# Side-chain replacements in a minibinder for LytT

The target is the response regulatory domain of sensory transduction protein LytT from *Oceanobacillus iheyensis*.

Target sequence: HIMIAEDERLAREELMYLLQQENDIILCPSAENGDQLLNLYQEYNPNVIFLDIHMPGINGIEVAKKIRNEFEDKDIIIIFTTAYESYGVQAFEIQATDYLLKPFSEERFKIAMNRIR

Starting binder: MSEEERIARAIRRQLRLAIKELEDILAGKMNLSREMKRAYAADAERVVRIVRRAPVDEEIEELLEEARRLIEEVKAQ

Computed backbone of the complex, before any changes:
């Protein structure tokens, strides 16, 4: 069960398209902001989240901290997406499984998928 | 624990994961095309760049050197 949190429709649809090519996943409803993600996370219990760092409201780094610390979910797989390399150390600190720089290639997406499997 | 200690632990963890992944590739444990091997090497180079922006200690320097060596070996395949 994979959930996407991305506020830009075209980027969200592109990621959904790539994920739908995989036969072994189930897509949860997508979130367009951090607060929506936290609500959907609690409702659908995804085991993988593709999380855009720059969303309206609470940013993706802060959302991941909430999930790790307040909900104490240490097992959920978090993959950050962002246009900026500067969040890399913060992603390590949260123990994100991957950190995808946008735009990313199909090969880079396959690496991320291999790491969650 | 201090913020610097947390960051150092996170960095060491990430470097060890990258090293393990590169070692698995070199041992033939992953059925990868040449293009995919290069993509993994490029991503490991990204991890090295991220780590070098943070404070490093002697253990992190040793892990960086090992990662760089493995990256070159993967690229040579």

All structures and outcomes here come from comparing computer predictions of the interface, not from measurements.

## Lys20→Arg + Arg53→Met

Binder Lys20 has no steady partner on the target, while Arg53 forms a salt bridge with target Glu85. What happens when they become arginine and methionine?

The pair is predicted to be tolerated, and the starting binder remains the best design so far. Arg20 also finds no partner. Met53 rests against Glu85, so packing may make up for the lost charge pair.

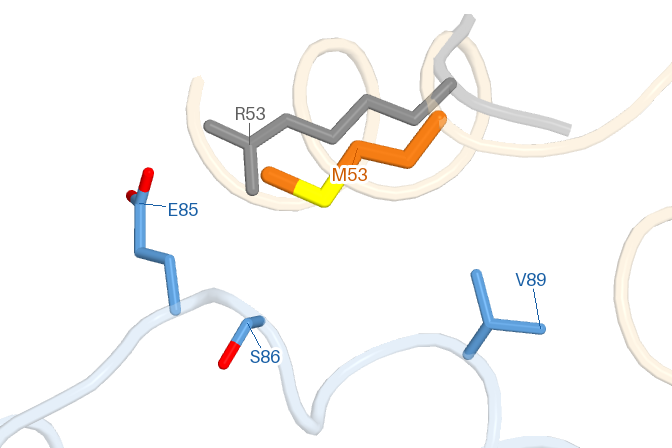
Arg53→Met beside target Glu85, Ser86 and Val89, with the old side chain gray, the new one orange and target residues blue. In every panel, a dashed line is a polar contact in that particular model; the text goes by what most predictions agree on, which may be fewer bonds.

## Tyr40→Glu + Arg49→Lys

On the binder's second helix, Tyr40 lies against target Ile111 and hydrogen-bonds to Asn114, and Arg49 pairs with target Glu85. Can glutamate and lysine stand in?

The calculation strongly disfavors this mutant and cannot place it reliably. Lysine keeps the positive charge, so losing the aromatic ring is the likelier cause, though neither replacement is tested alone.

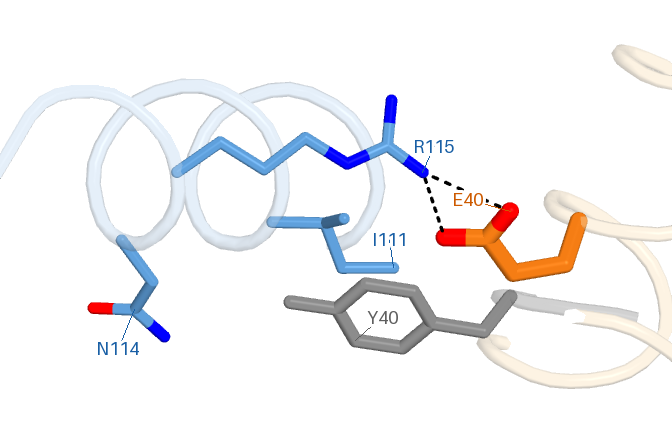
Tyr40→Glu with target Ile111, Asn114 and Arg115.

## Arg6→Lys + Ile7→Leu + Tyr40→Ala + Arg46→Glu

Binder Arg6 and Ile7 meet target Glu93, while Arg46 pairs with target Asp98 near Arg108 and Arg115. What if two conservative swaps accompany a charge reversal at 46 and removal of the Tyr40 ring?

The predicted effect is strongly negative, with no dependable binding arrangement. Alanine cannot reproduce tyrosine's packing or hydrogen bond, but any of the four replacements could contribute.

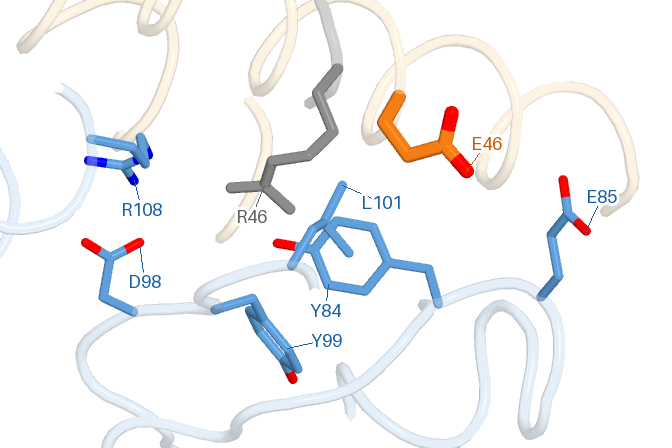
Arg46→Glu among target Glu85, Asp98, Leu101 and Arg108.

## Arg13→Leu + Met36→Asn

Binder Arg13 touches target Gln95, and Met36 lies along target Glu107 and Lys110. How do leucine and asparagine fare?

By the model, this mutant is far less likely to bind, and its position is uncertain. Short, polar asparagine may fail to cover the carbon stems of those charged target residues, although losing Arg13 could also matter.

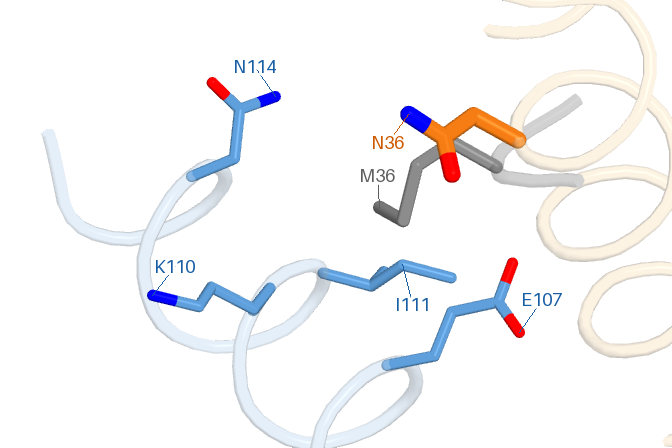
Met36→Asn near target Glu107, Lys110 and Ile111.

## Gln14→Ile + Tyr40→Phe

Binder Gln14 rests on target Phe92, and Tyr40 hydrogen-bonds to target Asn114. What does making both nonpolar do?

It is predicted to be severely damaging, and no trustworthy complex emerges. Phenylalanine keeps the ring but lacks the hydroxyl, suggesting that this group, the glutamine at 14, or both are important.

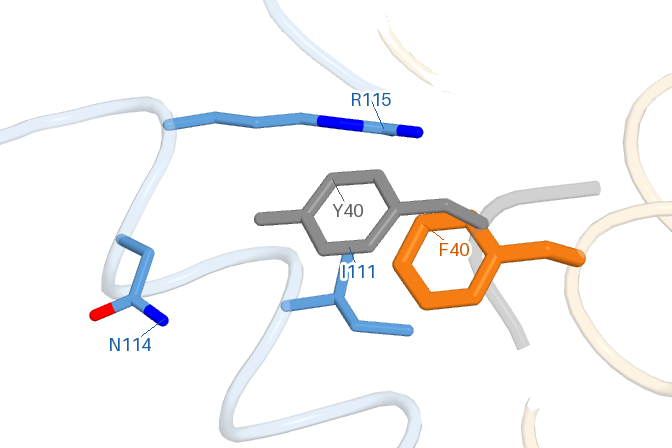
Tyr40→Phe beside target Ile111 and Asn114.

## Arg46→Met + Ile50→Arg

Binder Arg46 pairs with target Asp98, while Ile50 covers target Gly88, Val89 and Phe92. Can the positive charge move from 46 to 50?

The move is disfavored by the calculation. Met46 settles against target Glu85 and Leu101, and Arg50 against target Tyr87, Phe92 and Tyr99. Placing a charge in this largely nonpolar patch probably costs more than the new packing returns.

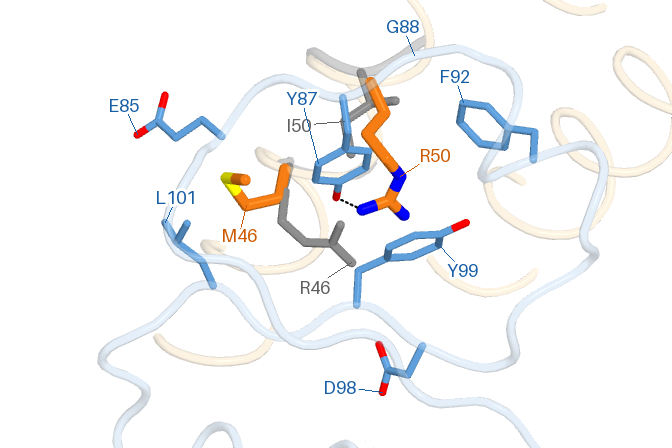
Arg46→Met and Ile50→Arg with target Glu85, Tyr87, Phe92, Tyr99 and Leu101.

## Glu35→Lys + Asp43→Ser + Val51→Ala + Arg53→Met

Binder Glu35 has no steady partner, and Asp43 bridges to target Arg108 and Arg115 but sits near acidic Asp98. Binder Val51 grazes target Phe92, and Arg53 pairs with target Glu85. What comes of replacing all four?

The combination is predicted to be advantageous and becomes the best design so far. Lys35 gains a salt bridge with target Glu107, Ser43 hydrogen-bonds to Arg115, and Met53 leans on Glu85, while Ala51 stays peripheral. The new charge pair and relief from Asp98 repulsion are plausible reasons, but neither is isolated.

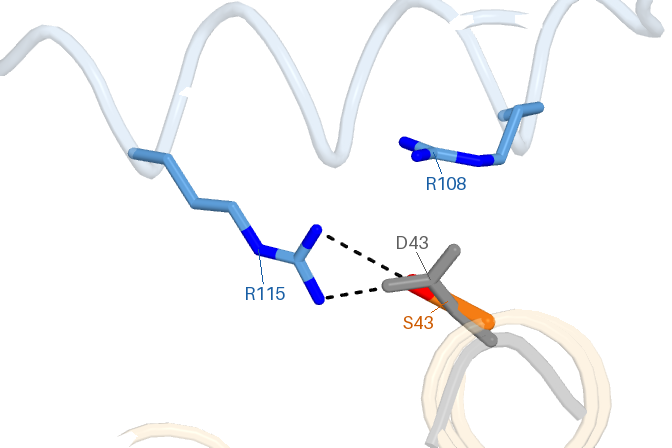
Asp43→Ser facing target Arg108 and Arg115.

## Ala10→Lys + Ser43→Asp

Binder Ala10 sits against target Phe92, and Ser43 now hydrogen-bonds to target Arg115. What if the first grows into lysine and the second reverts?

The predicted effect is negative. Lys10 reaches target Phe92, Glu93 and Gln95 and hydrogen-bonds to the Glu93 backbone. Asp43 recovers its salt bridges, along with its proximity to target Asp98. Repulsion, or the cost of stripping water from these charges, may outweigh the added contacts.

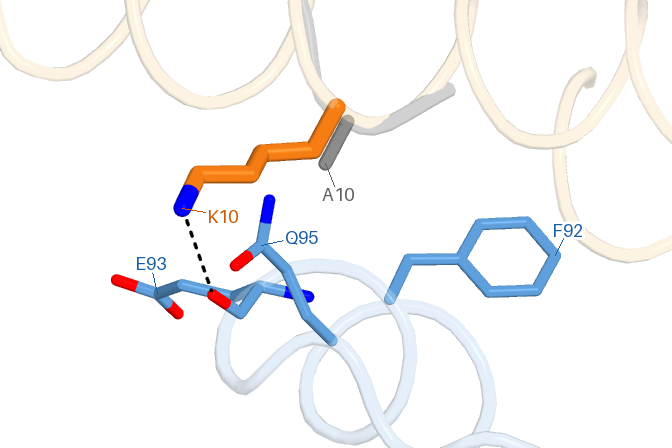
Ala10→Lys with target Phe92, Glu93 and Gln95.

## Arg46→Leu + Ala54→Val

In the best design so far, Arg46 leans on target Leu101, and Ala54, in a binder loop, only brushes target Val89. How does the interface respond to leucine and valine?

The calculation favors this mutant, and both replacements are carried forward. Leu46 fits against target Glu85 and Leu101, and Val54 makes fuller contact with Val89. Better nonpolar packing is a likely reason, perhaps helped by removing a positive charge near target Arg108.

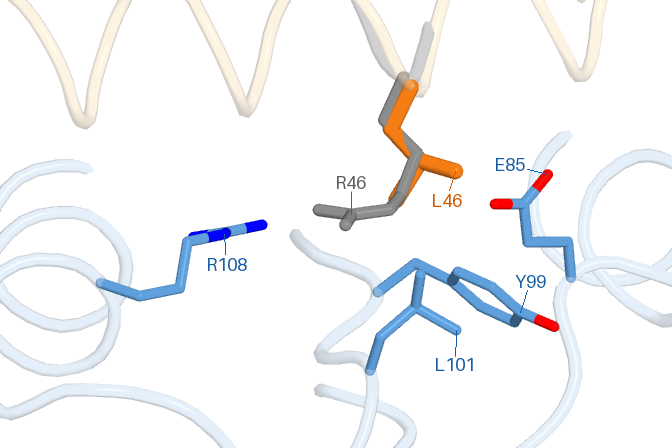
Arg46→Leu among target Glu85, Tyr99, Leu101 and Arg108.

## Arg13→Val + Lys35→Arg + Met36→Ile + Ile50→Arg

Binder Arg13 skims target Gln95, Lys35 and Met36 share target Glu107, and Ile50 fills the patch around target Phe92. What do these four replacements do together?

They are predicted to be highly damaging, leaving no reliable placement. Arginine at 50 again appears in a disfavored mutant, which fits a need for nonpolar packing there, though the other replacements may share the blame.

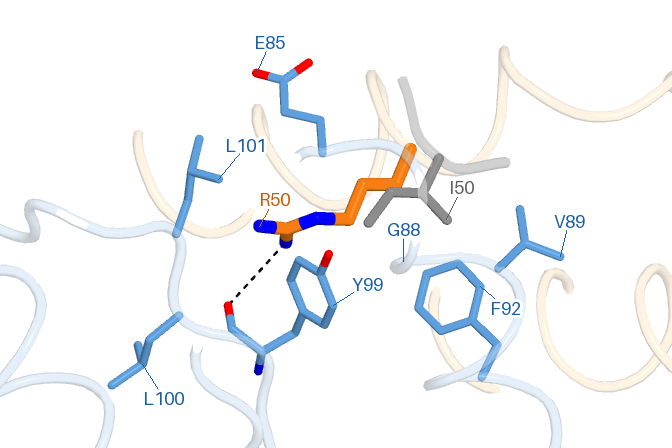
Ile50→Arg near target Gly88, Val89, Phe92 and Tyr99.

## Glu21→Tyr + Lys35→Asp

Binder Glu21 and Lys35 form salt bridges with target Arg115 and Glu107, respectively. Will a ring and an acid serve instead?

The model rates this mutant less likely to bind. Tyr21 hardly reaches Arg115, and Asp35 sets a negative charge beside Glu107. Losing both attractions while adding repulsion is the likely explanation.

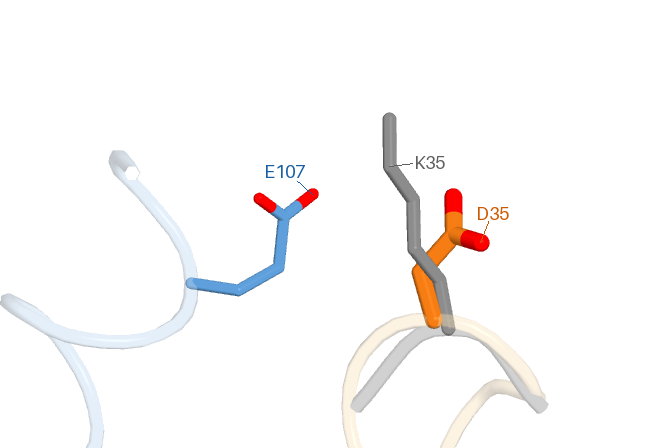
Lys35→Asp next to target Glu107.

## Lys35→Glu + Leu46→Asn + Met53→Arg + Val54→Gly

Binder Lys35 pairs with target Glu107, while Leu46, Met53 and Val54 together cover target Glu85, Ser86, Val89 and Leu101. What follows from reversing that charge and making the other three polar or smaller?

The predicted effect is large and negative. Glu35 faces a like charge, Asn46 has no steady contact, and Arg53 and Gly54 only skim the target. The mutant probably suffers from both repulsion and lost packing.

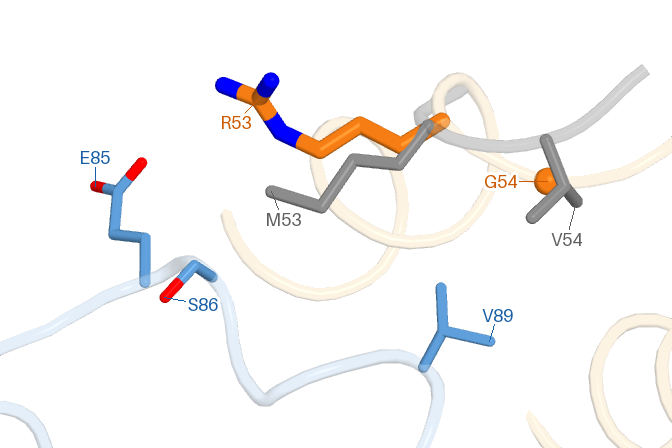
Met53→Arg and Val54→Gly with target Glu85, Ser86 and Val89.

## Ile7→Ser + Ile11→Val + Met36→Glu + Ser43→Asp

Binder Ile7 touches target Val89, and Ile11 grazes target Phe92. On the second helix, Met36 lies along target Glu107 and Lys110, and Ser43 bonds to target Arg115. How does a more polar set compare?

It is predicted to be tolerated, with no clear gain, and is not kept. Ser7 hydrogen-bonds to target Glu93, Val11 stays marginal, Glu36 loses contact, and Asp43 regains its mix of attraction and repulsion. Gains and losses may cancel.

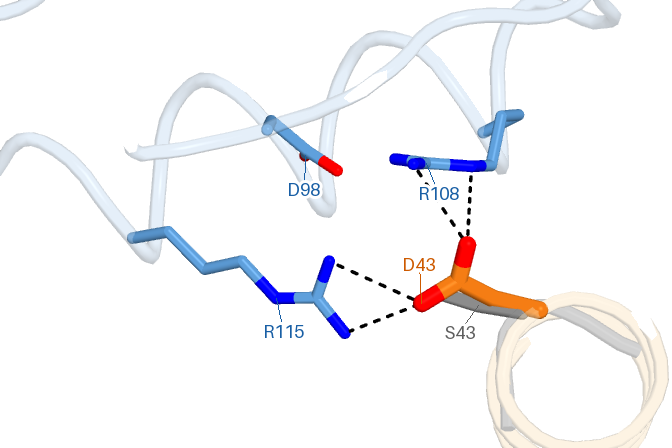
Ser43→Asp among target Asp98, Arg108 and Arg115.

## Ile7→Ser + Ala8→Gln

Binder Ile7 rests on target Val89, while Ala8 makes no steady target contact. What happens when serine at 7 comes with glutamine at 8?

The predicted effect is positive, making this the best design so far. Ser7 hydrogen-bonds to target Glu93, which loses its salt bridge with binder Arg6 and gains contact with binder Ala10. This rearrangement may explain the gain. Gln8 has no steady partner but could help indirectly.

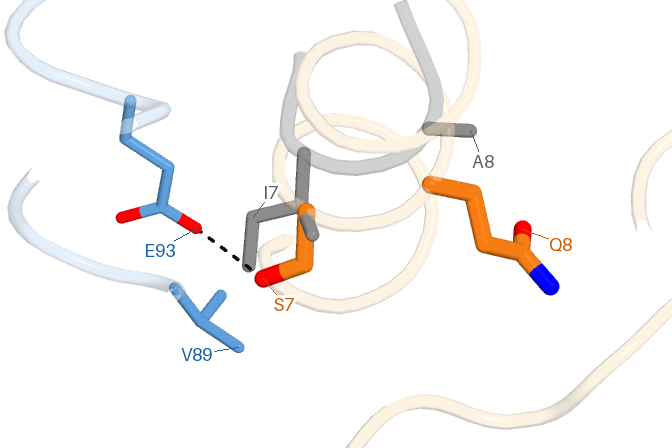
Ile7→Ser and Ala8→Gln with target Val89 and Glu93.

## Glu21→Asp + Arg49→Tyr

Binder Glu21 pairs with target Arg115, and Arg49 with target Glu85. Can a shorter acid and an aromatic ring take over?

This mutant is strongly disfavored by the calculation. Asp21 keeps its salt bridge, but Tyr49 merely lies against Glu85, and binder Ile11, Arg13 and Met36 each lose some packing. The missing charge pair may be responsible, or the shorter acid may pull the binder out of position.

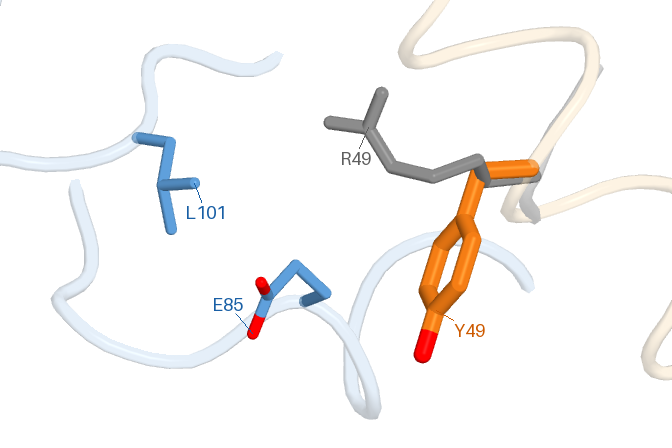
Arg49→Tyr beside target Glu85 and Leu101.

## Gln14→Ser + Ser43→Val

Binder Gln14 lies against target Phe92, and Ser43 hydrogen-bonds to target Arg115. What if one shrinks and the other turns nonpolar?

Binding becomes much less likely, by the model, which finds no convincing arrangement. Serine may be too short to reach Phe92, and valine has no hydroxyl to offer Arg115.

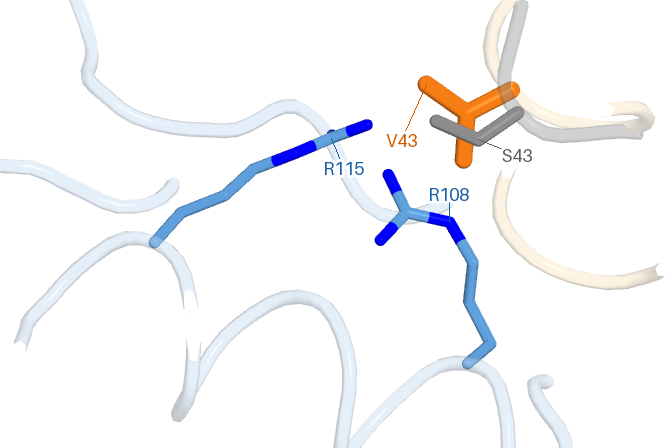
Ser43→Val, overlaid on the earlier design's pose, with target Arg108 and Arg115.

## Arg6→Lys + Ala10→Val + Tyr40→Gln + Ile50→Glu

Binder Arg6 now just brushes target Glu93, Ala10 and Ile50 both touch target Phe92, and Tyr40 engages target Ile111 and Asn114. How does this set of replacements fare?

It is predicted to be very damaging, and the complex is too uncertain to read contacts from. Likely causes include losing the tyrosine ring and putting an acid on a nonpolar patch.

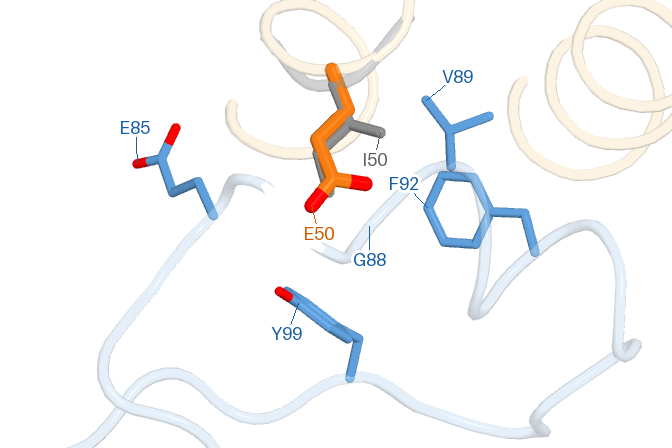
Ile50→Glu, overlaid on the earlier design's pose, near target Gly88, Val89, Phe92 and Tyr99.

## Gln14→Phe + Arg49→Tyr

With binder Gln14 beside target Phe92 and Arg49 paired with target Glu85, what do two aromatic rings bring?

The calculation heavily disfavors them. Phe14 contacts target Phe92 and Thr97, while Tyr49 again gives up the salt bridge. That loss is a shared suspect in both Tyr49 mutants, though the bulkier Phe14 may also disturb the first helix, where Ala10 and Arg13 lose contacts.

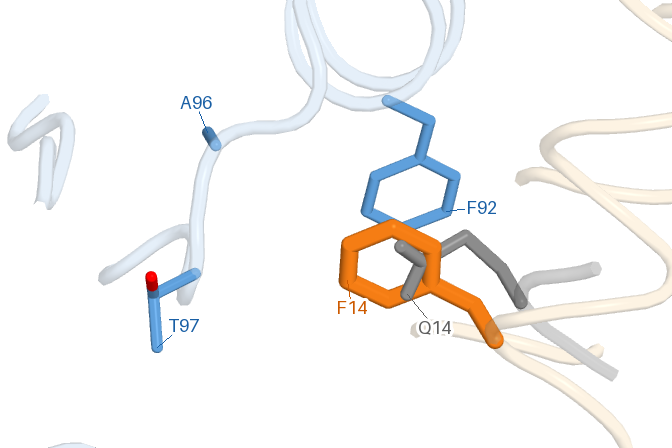
Gln14→Phe with target Phe92, Ala96 and Thr97.

## Gln14→Asn + Glu21→Val

Binder Gln14 touches target Phe92, and Glu21 bridges to target Arg115. Are a shorter amide and a small nonpolar residue suitable here?

The predicted effect is strongly negative, with no reliable placement. Valine cannot form the salt bridge, and asparagine may fall short of Phe92, but their effects cannot be separated.

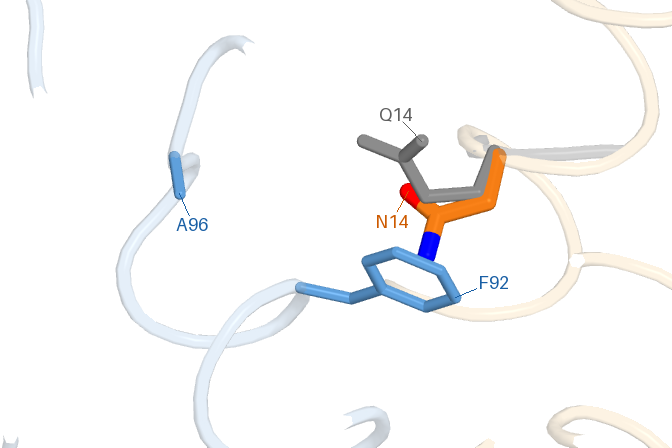
Gln14→Asn, overlaid on the earlier design's pose, beside target Phe92 and Ala96.

## What this target wants from a binder

The best design overall carries Ile7→Ser + Ala8→Gln + Glu35→Lys + Asp43→Ser + Arg46→Leu + Val51→Ala + Arg53→Met + Ala54→Val. The model places it confidently and rates it far more likely to bind than the starting binder.

Final binder: MSEEERSQRAIRRQLRLAIKELEDILAGKMNLSRKMKRAYAASAELVVRIARMVPVDEEIEELLEEARRLIEEVKAQ

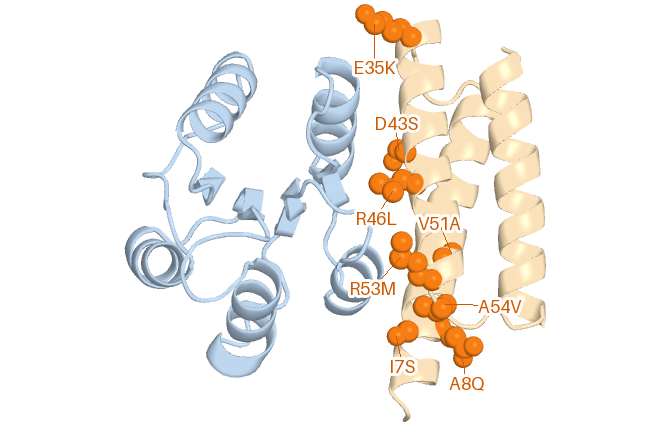
The final complex, with the target pale blue, the binder pale orange and side chains that differ from the start as orange spheres.

The predictions favor nonpolar cover for target Val89, Phe92, Tyr99 and Leu101, supplied by binder Ala10, Ile11, Leu46, Val47, Ile50 and Val54, with Met53 alongside. They also favor keeping binder Tyr40 against target Ile111 and Asn114, and binder Gln14 against target Phe92. Every mutant that alters either is strongly disfavored, though always with other replacements present.

Around this core, the model prefers matched charges: binder Glu21 with target Arg115, Lys35 with target Glu107, and Arg49 with target Glu85. Small hydrogen-bonding serines suit binder positions 7 and 43, facing target Glu93 and Arg115.

The predictions argue against a charge at binder position 50, an acid at 35, tyrosine at 49, and stripping the nonpolar side chains from 46, 53 and 54. Because replacements always come in groups, each preference is an inference. Extra contacts alone do not earn a better prediction, and what seems to count is how well each side chain's size and charge fit its surroundings.